# Mutating an antibody Fv against Cas2

The target is the bacterial CRISPR-associated endoribonuclease Cas2: MFVIISYDISEDKRRNRIFKILKDYGQWIQYSVFECDLDKEDYLKMRDRLERTIDKDEDSIRFYFLCANCQDKIEKIGGPDKLFQDSIII

The starting Fv, with heavy (HC) and light (LC) chains each numbered sequentially: VH: QVQLQQSGPEDVKPGASVKISCKASGYSIKKSYPEWNWVKQSPGKGLEWLAHIFLGVYPEYNPSLKSRATLTVDKSSSTVYLELRSLTSEDSSVYYCARANFEKGIFGMHYWGQGTTVTVSS VL: DIVMTQTPSSLPVSLGDQASISCRSSQSLLYRNGRNYLEWYLQKPGQSPKLLIYKASNRASGVPDRFSGSGSGTDFTLKISRVEAEDLGIYYCFQERSDPYTFGAGTKLELK

Predicted complex (target, then binder):
């Protein structure tokens, strides 16, 4: 199951925790965007951890499911060749 | 503890559409993220996976359906529907709905409906 | 599409025999964290299919311990240690690693 995750978290500590959770399940692509290739069990575990962390009144997370045949059709223009590891705040 | 009840047999002519229902009972949908599957079995033949819908919003279809199928979910009645359009005699089969038992950590198709026979005859 | 090849197509047995059914996938069913997306189903005449094994080796609820699944990657086996009359029917392997999901052609377990 291939899912793109975009998040908008208003509070810095919650946002950093969301980032660390998503690093356990997928690959940081840019800003507040992750790509995750997950089975259904890991997706449900990840979703549970995210739900327990966010403030549902202030924060939002979007899940975009791509079909298996559609993930090859992601096109990229520009972007960083390398990400800095010591300070990632999005 | 989940029981799946499918709609009754369908006798139709070529070119028609059918809409098969599958209703779950004994389970609260509000606390569940079910996956509904549809499986086809032609007379005297094996099983063919047709489609699934995960979370009620993420449908995937077997290309063999040639875009002639639509899955919909009615969460209020815990019912999934499979609509098949432009039927031919090759669509004459038994159609099963099936679900995973996520509450017990079983991620296979643990619950099966009784099957719905569709007969397409001129 | 992942092609699932079952052998044999028919398996004649006597009650009490050990039975072994093979399933081979055209692509690996192994996911990260060691999970294999392979299931085994039994369909008895006039009945809906029944889940026996999920994730290659986990027995579903209510499935007797005489059923065991093994294998990883592309090669999988279902074993029945002592065949009983209720075990007769058609066995299917099934993959849910990649869409479209696919069944094997089936193996008929039948009396000699």
């Amino acid at each position: 199951m291939f899912v793109i995750i975009s998040y908008d978290i208003s509070e810095d500590k919650r946002r950093n925790r969301i980032f660390k959770i998503l690093k356990d399940y997928g690959q940081w692509i840019q800003y507040s965007v992750f790509e995750c290739d997950l089975d259904k069990e890991d997706y449900l575990k990840m979703r549970d951890r995210l739900e327990r962390t966010i403030d549902k009144d202030e924060d939002s997370i979007r899940f975009y499911f791509l079909c298996a045949n559609c993930q090859d059709k992601i096109e990229k223009i520009g972007g960083p060749d390398k990400l800095f590891q010591d300070s990632i705040i999005i | 503890q989940v029981q799946l009840q499918q709609s009754g047999p369908e006798d139709v002519k070529p070119g028609a559409s059918v809409k098969i229902s599958c209703k779950a009972s004994g389970y609260s949908i509000k606390k569940s993220y079910p996956e509904w599957n549809w499986v086809k079995q032609s007379p005297g033949k094996g099983l063919e996976w047709l489609a699934h819908i995960f979370l009620g919003v993420y449908p995937e279809y077997n290309p063999s359906l040639k875009s002639r199928a639509t899955l919909t979910v009615d969460k209020s009645s815990s019912t999934v529907y499979l609509e098949l359009r432009s039927l031919t005699s090759e669509d004459s089969s038994v159609y099963y709905c099936a679900r995973a038992n996520f509450e017990k950590g079983i991620f296979g198709m643990h619950y099966w409906g009784q099957g719905t026979t569709v007969t397409v005859s001129s | 599409d992942i092609v699932m090849t079952q052998t044999p197509s028919s398996l004649p047995v006597s009650l009490g025999d050990q039975a072994s059914i093979s399933c081979r996938s055209s692509q690996s069913l192994l996911y990260r964290n060691g999970r294999n997306y392979l299931e085994w189903y039994l369909q008895k005449p006039g009945q809906s299919p029944k889940l026996l094994i999920y994730k290659a080796s986990n027995r579903a609820s209510g499935v007797p311990d005489r059923f065991s699944g093994s294998g990883s990657g592309t090669d999988f086996t279902l074993k029945i240690s002592r065949v009983e009359a209720e075990d007769l029917g058609i066995y299917y392997c099934f993959q849910e690693r990649s869409d479209p999901y696919t069944f094997g052609a089936g193996t008929k377990l039948e009396l000699k």

All structures and binding effects here are computer predictions, not measurements.

## HC L55→K + LC N33→F

HC L55 lies in CDR-H2 and LC N33 in CDR-L1; their contacts are unknown because the starting Fv has no reliable pose. Predicted affinity following these mutations turns out lower. The variant also lacks a reliable pose, so the start remains the current lead.

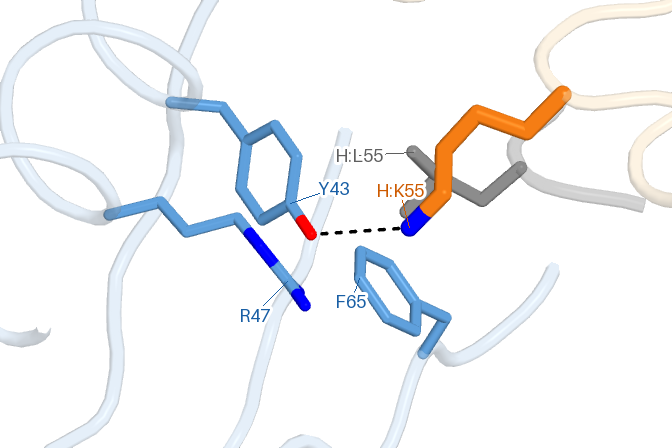
HC L55→K with target Y43, R47 and F65 (old side chain gray, new orange, target blue). In every panel, a dashed line is a polar contact in that particular model; the text follows the consensus of the predictions, so the two can differ.

## LC R32→L + LC R35→Y + LC Y101→D

These mutations replace CDR-L1 arginines and a CDR-L3 tyrosine, all without known partners. For this variant, predicted affinity relative to the current lead falls. Docking stays too uncertain to explain why.

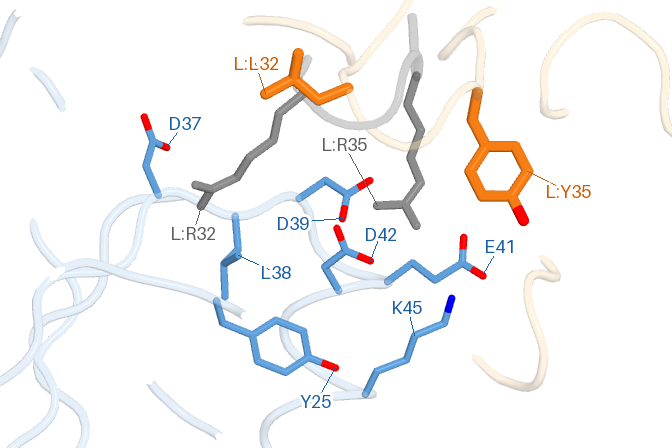
LC R32→L and R35→Y with target residues including D37, D39, E41 and D42.

## HC Y33→H + HC L55→T + HC F107→L

Each heavy-chain CDR exchanges a bulky residue, again without known contacts. The mutations are expected to leave the Fv binding less tightly. No dependable pose emerges to suggest a cause.

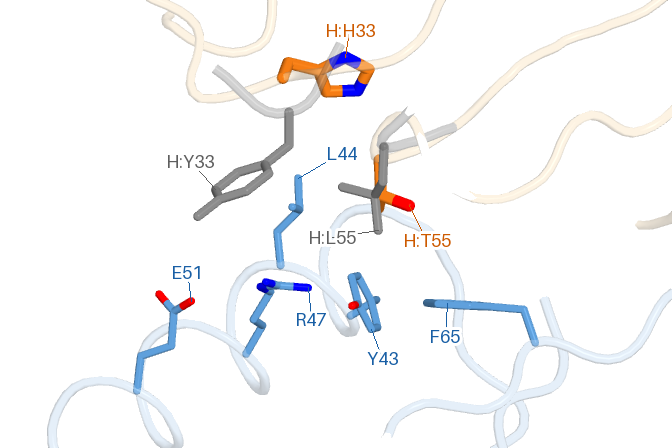
HC Y33→H and L55→T with target Y43, L44, R47, E51 and F65.

## HC Y58→L + LC E96→A

Neither HC Y58 in CDR-H2 nor LC E96 in CDR-L3 has an assignable partner. Computed affinity following these mutations turns out higher, and this variant becomes the current lead.

A credible pose appears, with HC L58 against target F65 and LC A96 making no lasting contact. Leucine suits a hydrophobic neighbor, while removing glutamate may ease the approach to an acidic surface. Either could be responsible.

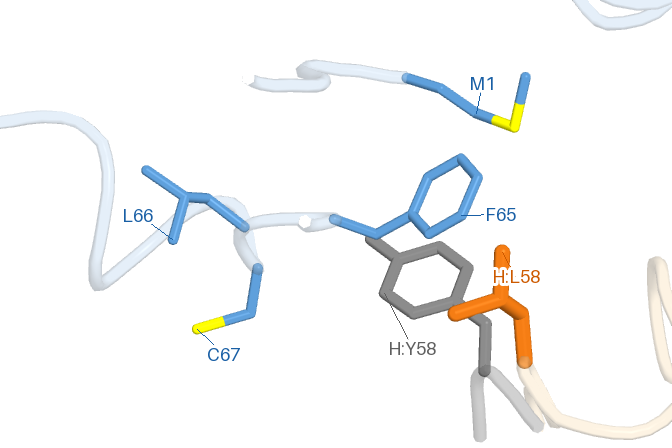
HC Y58→L with target M1, F65, L66 and C67.

## LC N33→K + LC Y37→S + LC Y101→Q

LC N33 grazes target D42, LC Y37 in CDR-L1 rests on and hydrogen-bonds to target D39, and LC Y101 hydrogen-bonds to target K40. For this variant, predicted affinity stays about level, and the current lead is kept.

LC K33 forms a salt bridge with target D42, as does LC R97 with target D37, but LC S37 and Q101 lose their partners. Gains and losses plausibly cancel.

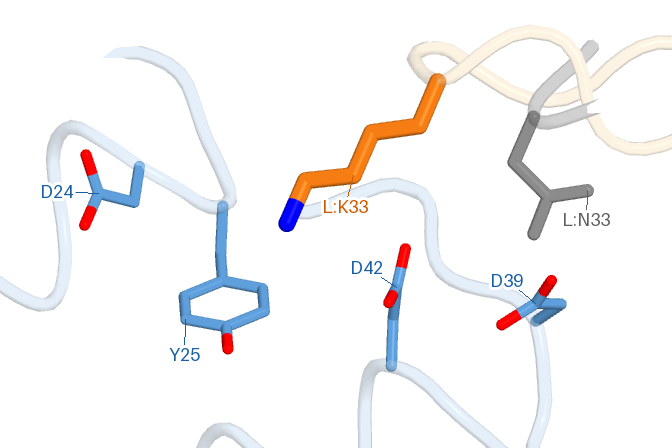
LC N33→K with target D24, Y25, D39 and D42.

## HC F54→W + LC Y37→H

HC F54 in CDR-H2 nestles against target M1, K40, Y43 and L44, while LC Y37 holds target D39. The pair is expected to leave the Fv binding more tightly, and both mutations carry forward.

Both new residues keep the old partners, and LC Y31 gains a hydrogen bond to the target M1 backbone. Tryptophan may cover this largely nonpolar patch more fully, though histidine's contribution cannot be separated.

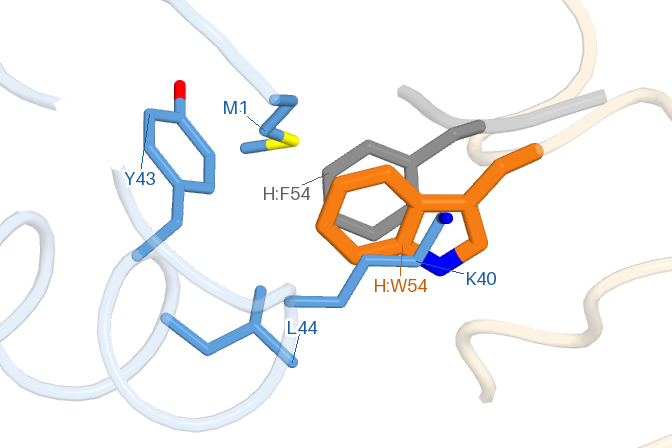
HC F54→W with target M1, K40, Y43 and L44.

## HC F107→Y + LC Y31→V

HC F107 in CDR-H3 leans on target E41. LC Y31 in CDR-L1 lies across target D37, L38 and D39 and bonds to the M1 backbone. Predicted affinity following these mutations turns out much lower.

HC Y107 adds hydrogen bonds to target D39 and E41, but LC V31 only brushes target D39, and LC R97 loses its salt bridge. Valine seems too short to replace the ring.

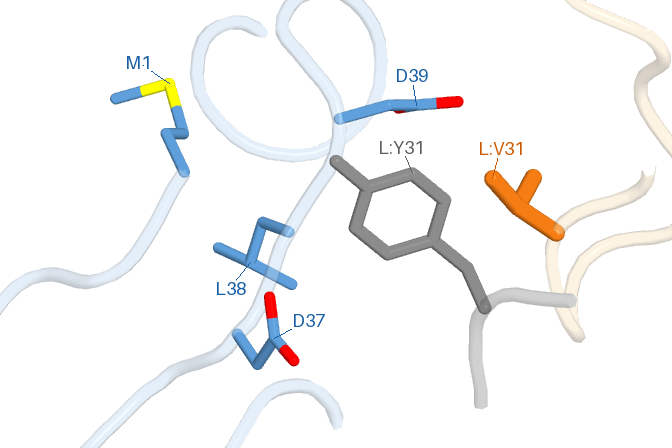
LC Y31→V with target M1, D37, L38 and D39.

## HC E35→D + LC Y31→K + LC R97→H

HC E35 in CDR-H1 pairs with target K40, LC R97 in CDR-L3 pairs with target D37, and LC Y31 covers the target's D37–D39 stretch. For this variant, modelled affinity falls.

HC D35 preserves its salt bridge, whereas LC H97 disengages and LC K31 scarcely reaches target D37. Even beside acids, a positive charge appears not to replace tyrosine's shape.

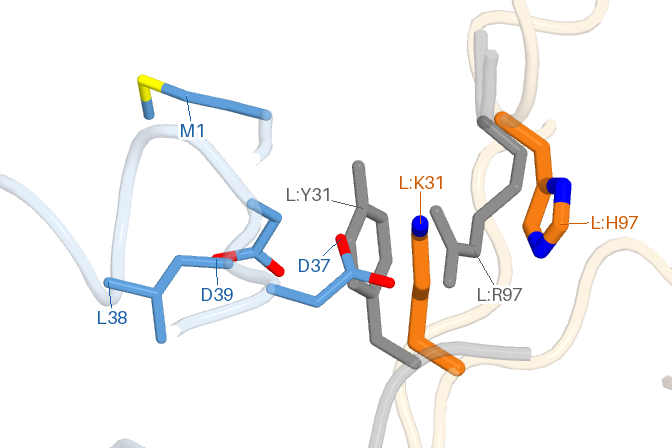
LC Y31→K and R97→H with target M1, D37, L38 and D39.

## HC L55→V + LC R32→V + LC Y101→W

HC L55 skims target Y43, LC R32 hydrogen-bonds to the target G26 backbone, and LC Y101 bonds to target K40. These mutations are expected to leave the Fv binding far less tightly. The pose becomes unreliable, and no single mutation can be blamed.

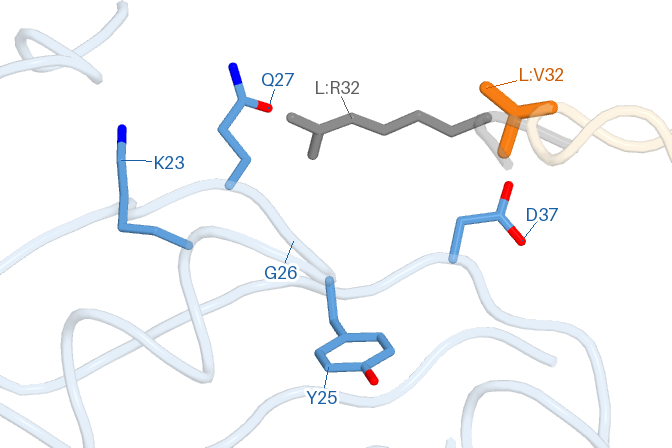
LC R32→V with target K23, Y25, G26, Q27 and D37.

## HC Y33→V + LC R35→T

HC Y33 in CDR-H1 touches target L44. LC R35 forms salt bridges with target D39, E41 and D42, but also sits near positively charged target K45. Predicted affinity following these mutations turns out essentially unchanged, so the current lead stays.

HC V33 loses contact, and LC T35 hydrogen-bonds to target D39. Relief of charge repulsion may offset the missing salt bridges, which can be worth little when exposed to water.

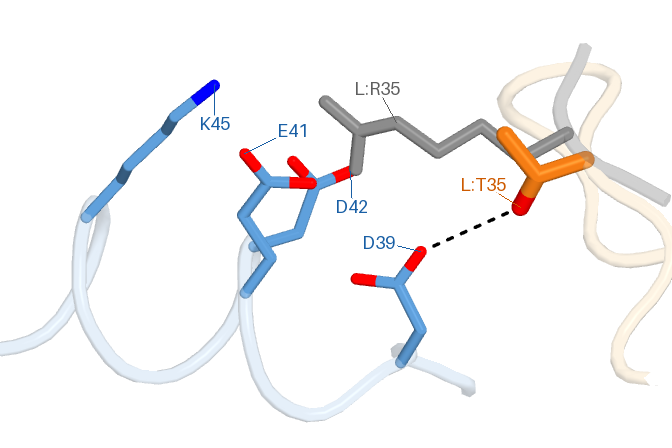
LC R35→T with target D39, E41, D42 and K45.

## HC W54→V + LC R97→N

HC W54 covers the patch around target Y43 and L44, and LC R97 pairs with target D37. For this variant, computed affinity falls steeply. No trustworthy pose survives, perhaps because a large packing surface and a charge pair vanish together.

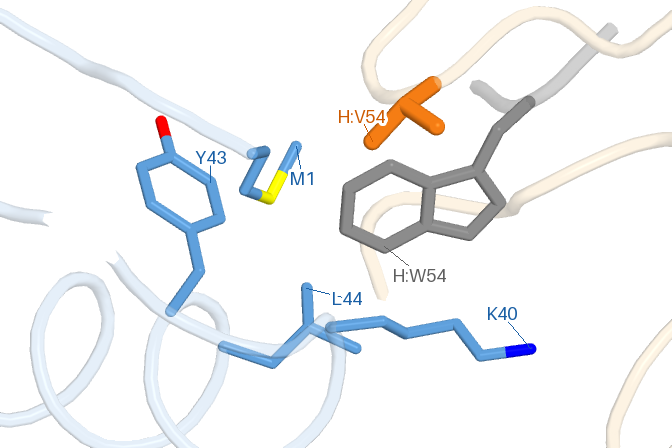
HC W54→V with target M1, K40, Y43 and L44.

## HC S32→R + HC P59→T + LC S98→R

These residues, in CDR-H1, CDR-H2 and CDR-L3 respectively, have no persistent target contacts. The mutations are expected to leave the Fv binding far more tightly, and all three enter the current lead.

HC R32 forms a salt bridge with target E51, LC R98 grazes target D37 and Q71, and HC T59 stays uninvolved. HC Y33 now bonds to target E51, the HC G56 backbone bonds to target R47, and HC V57 meets target Y43. This broader grip on the target helix may outweigh the contacts with target K40 lost by HC E35, HC F102 and LC Y101. Credit belongs to the combination.

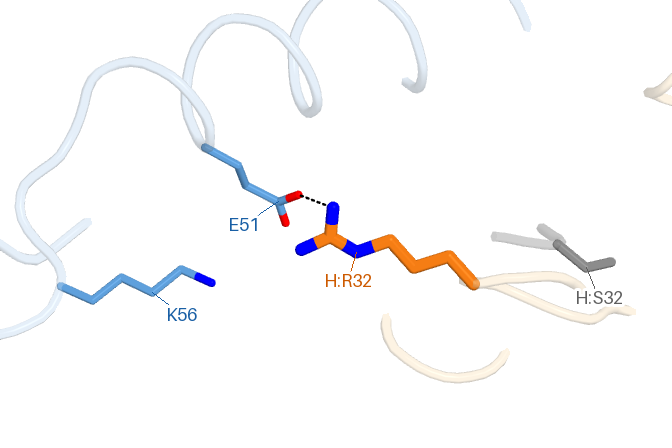
HC S32→R with target E51 and K56, the old binder superimposed on the new pose.

## HC G108→A + LC N33→G + LC R97→Y

HC G108 in CDR-H3 has no stable partner, LC N33 now hydrogen-bonds to target D39 and D42, and LC R97 pairs with target D37. Predicted affinity following these mutations turns out lower.

None of the replacements engages the target. HC E35 regains its salt bridge with target K40, but this apparently cannot repay the light chain's lost polar contacts.

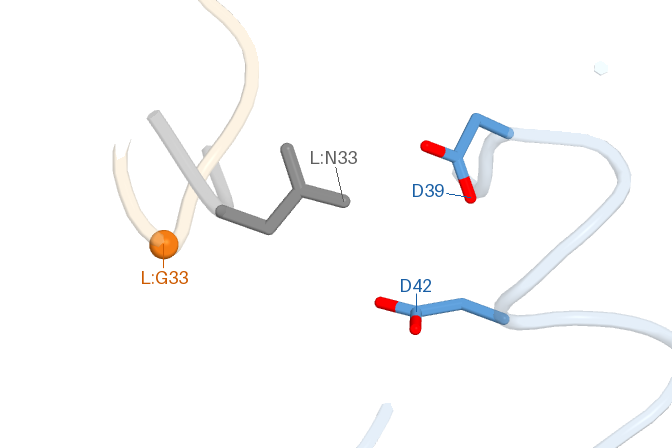
LC N33→G with target D39 and D42.

## HC S28→P + HC H110→D + LC A96→D

None of these residues, in CDR-H1, CDR-H3 and CDR-L3 respectively, contacts the target consistently. For this variant, predicted affinity falls sharply.

The replacements make no contact either, yet HC Y33 loses its bond to target E51 and HC G56 its bond to target R47. The effect looks indirect, possibly through altered loop shape or added negative charge.

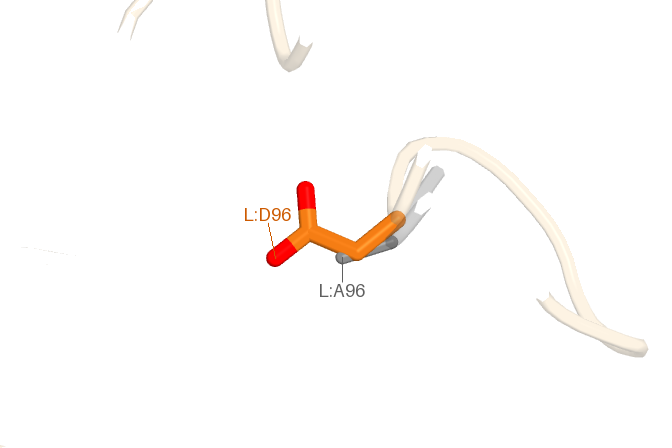
LC A96→D, with no target residue near enough to show.

## HC Y33→R + LC R97→Y + LC D99→E

HC Y33 now rests on target L44 and R47 and bonds to R47 and E51. LC R97 pairs with target D37, while LC D99 in CDR-L3 fits against target C67 and A68, bonding to the latter's backbone. The mutations are expected to leave the Fv binding much less tightly.

HC R33 pairs with target E51 but brings like charge beside target R47. Both light-chain replacements disengage, suggesting that even glutamate's extra methylene disturbs the fit.

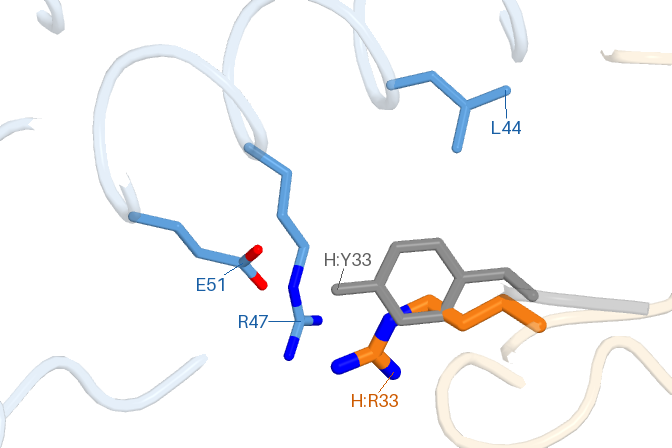
HC Y33→R with target L44, R47 and E51.

## HC V57→Q + LC D99→W

HC V57 in CDR-H2 sits against target Y43 and F65, and LC D99 holds target C67 and A68. Modelled affinity following these mutations turns out far lower.

HC Q57 loses the aromatic patch, and LC W99 only skims target M1 and A68. Glutamine is probably too polar for its site, and tryptophan too bulky for its own.

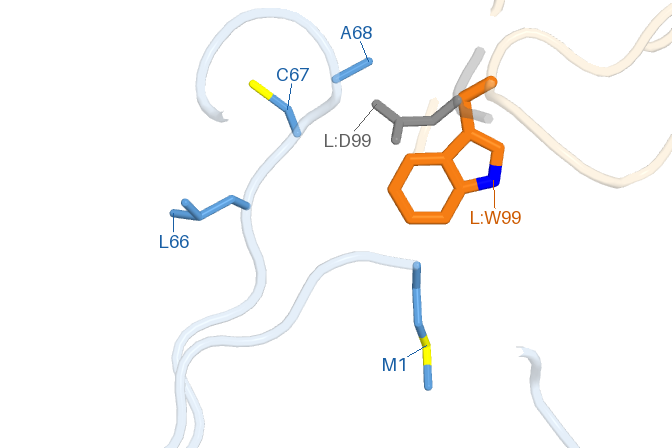
LC D99→W with target M1, L66, C67 and A68.

## LC Y31→F + LC H37→Y + LC R97→Y

LC Y31 covers target D37–D39 and bonds to the M1 and L38 backbones, LC H37 holds target D39, and LC R97 pairs with target D37. For this variant, predicted affinity falls substantially.

LC Y37 retains its contacts. LC F31 keeps the packing but loses the hydrogen bonds, LC Y97 disengages, and LC D99 slips from target C67. The missing hydroxyl and salt bridge may both matter.

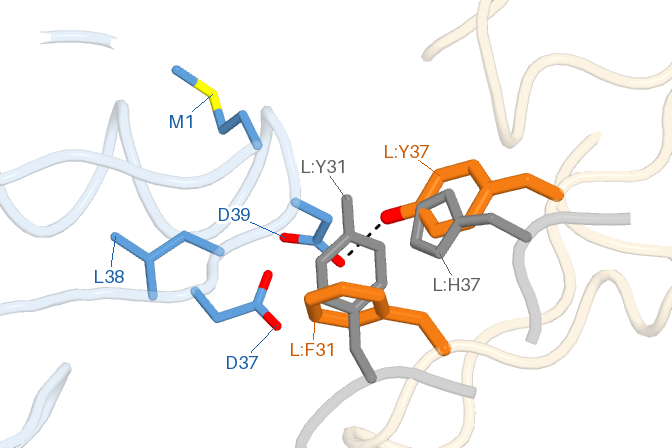
LC Y31→F and H37→Y with target M1, D37, L38 and D39.

## What the predictions favor against Cas2

The best design combines HC S32→R + F54→W + Y58→L + P59→T with LC Y37→H + E96→A + S98→R. It has a well-defined modelled interface and far higher predicted affinity than the start.

Its sequence is: VH: QVQLQQSGPEDVKPGASVKISCKASGYSIKKRYPEWNWVKQSPGKGLEWLAHIWLGVLTEYNPSLKSRATLTVDKSSSTVYLELRSLTSEDSSVYYCARANFEKGIFGMHYWGQGTTVTVSS VL: DIVMTQTPSSLPVSLGDQASISCRSSQSLLYRNGRNHLEWYLQKPGQSPKLLIYKASNRASGVPDRFSGSGSGTDFTLKISRVEAEDLGIYYCFQARRDPYTFGAGTKLELK

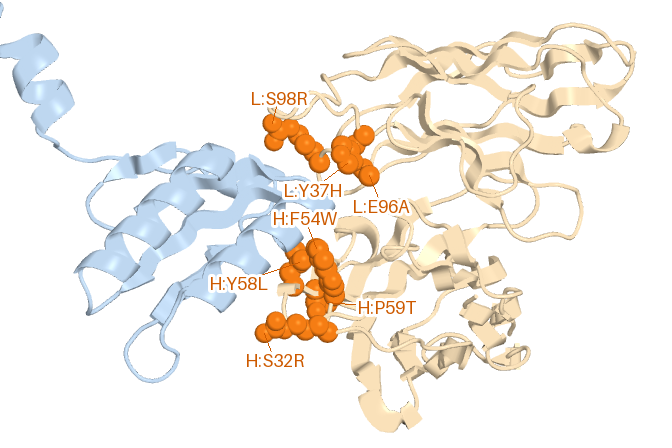
The final complex, with Cas2 pale blue, the Fv pale orange and mutated side chains as orange spheres.

On the heavy chain, the predictions favor hydrophobic cover for target M1, Y43, L44 and F65: a large aromatic at HC 54 and aliphatic residues at HC 57 and 58. Arginine at HC 32 and tyrosine at HC 33 engage the target helix at E51 and R47.

The target's acidic D37–D42 stretch favors light-chain hydrogen-bond donors and positive charge: tyrosine at LC 31, a polar residue at LC 33, histidine at LC 37 and arginine at LC 97. Aspartate at LC 99 suits the target A68 backbone. Every variant replacing LC Y31, R97 or D99 fares worse, although always alongside other mutations.

The predictions argue against shrinking HC 54, making HC 57 polar, enlarging LC 99, placing positive charge beside target R47, or perhaps adding acid at LC 96. Salt bridges alone are a poor guide: HC E35 pairs with target K40 in several variants predicted to bind more weakly, but not in the best design.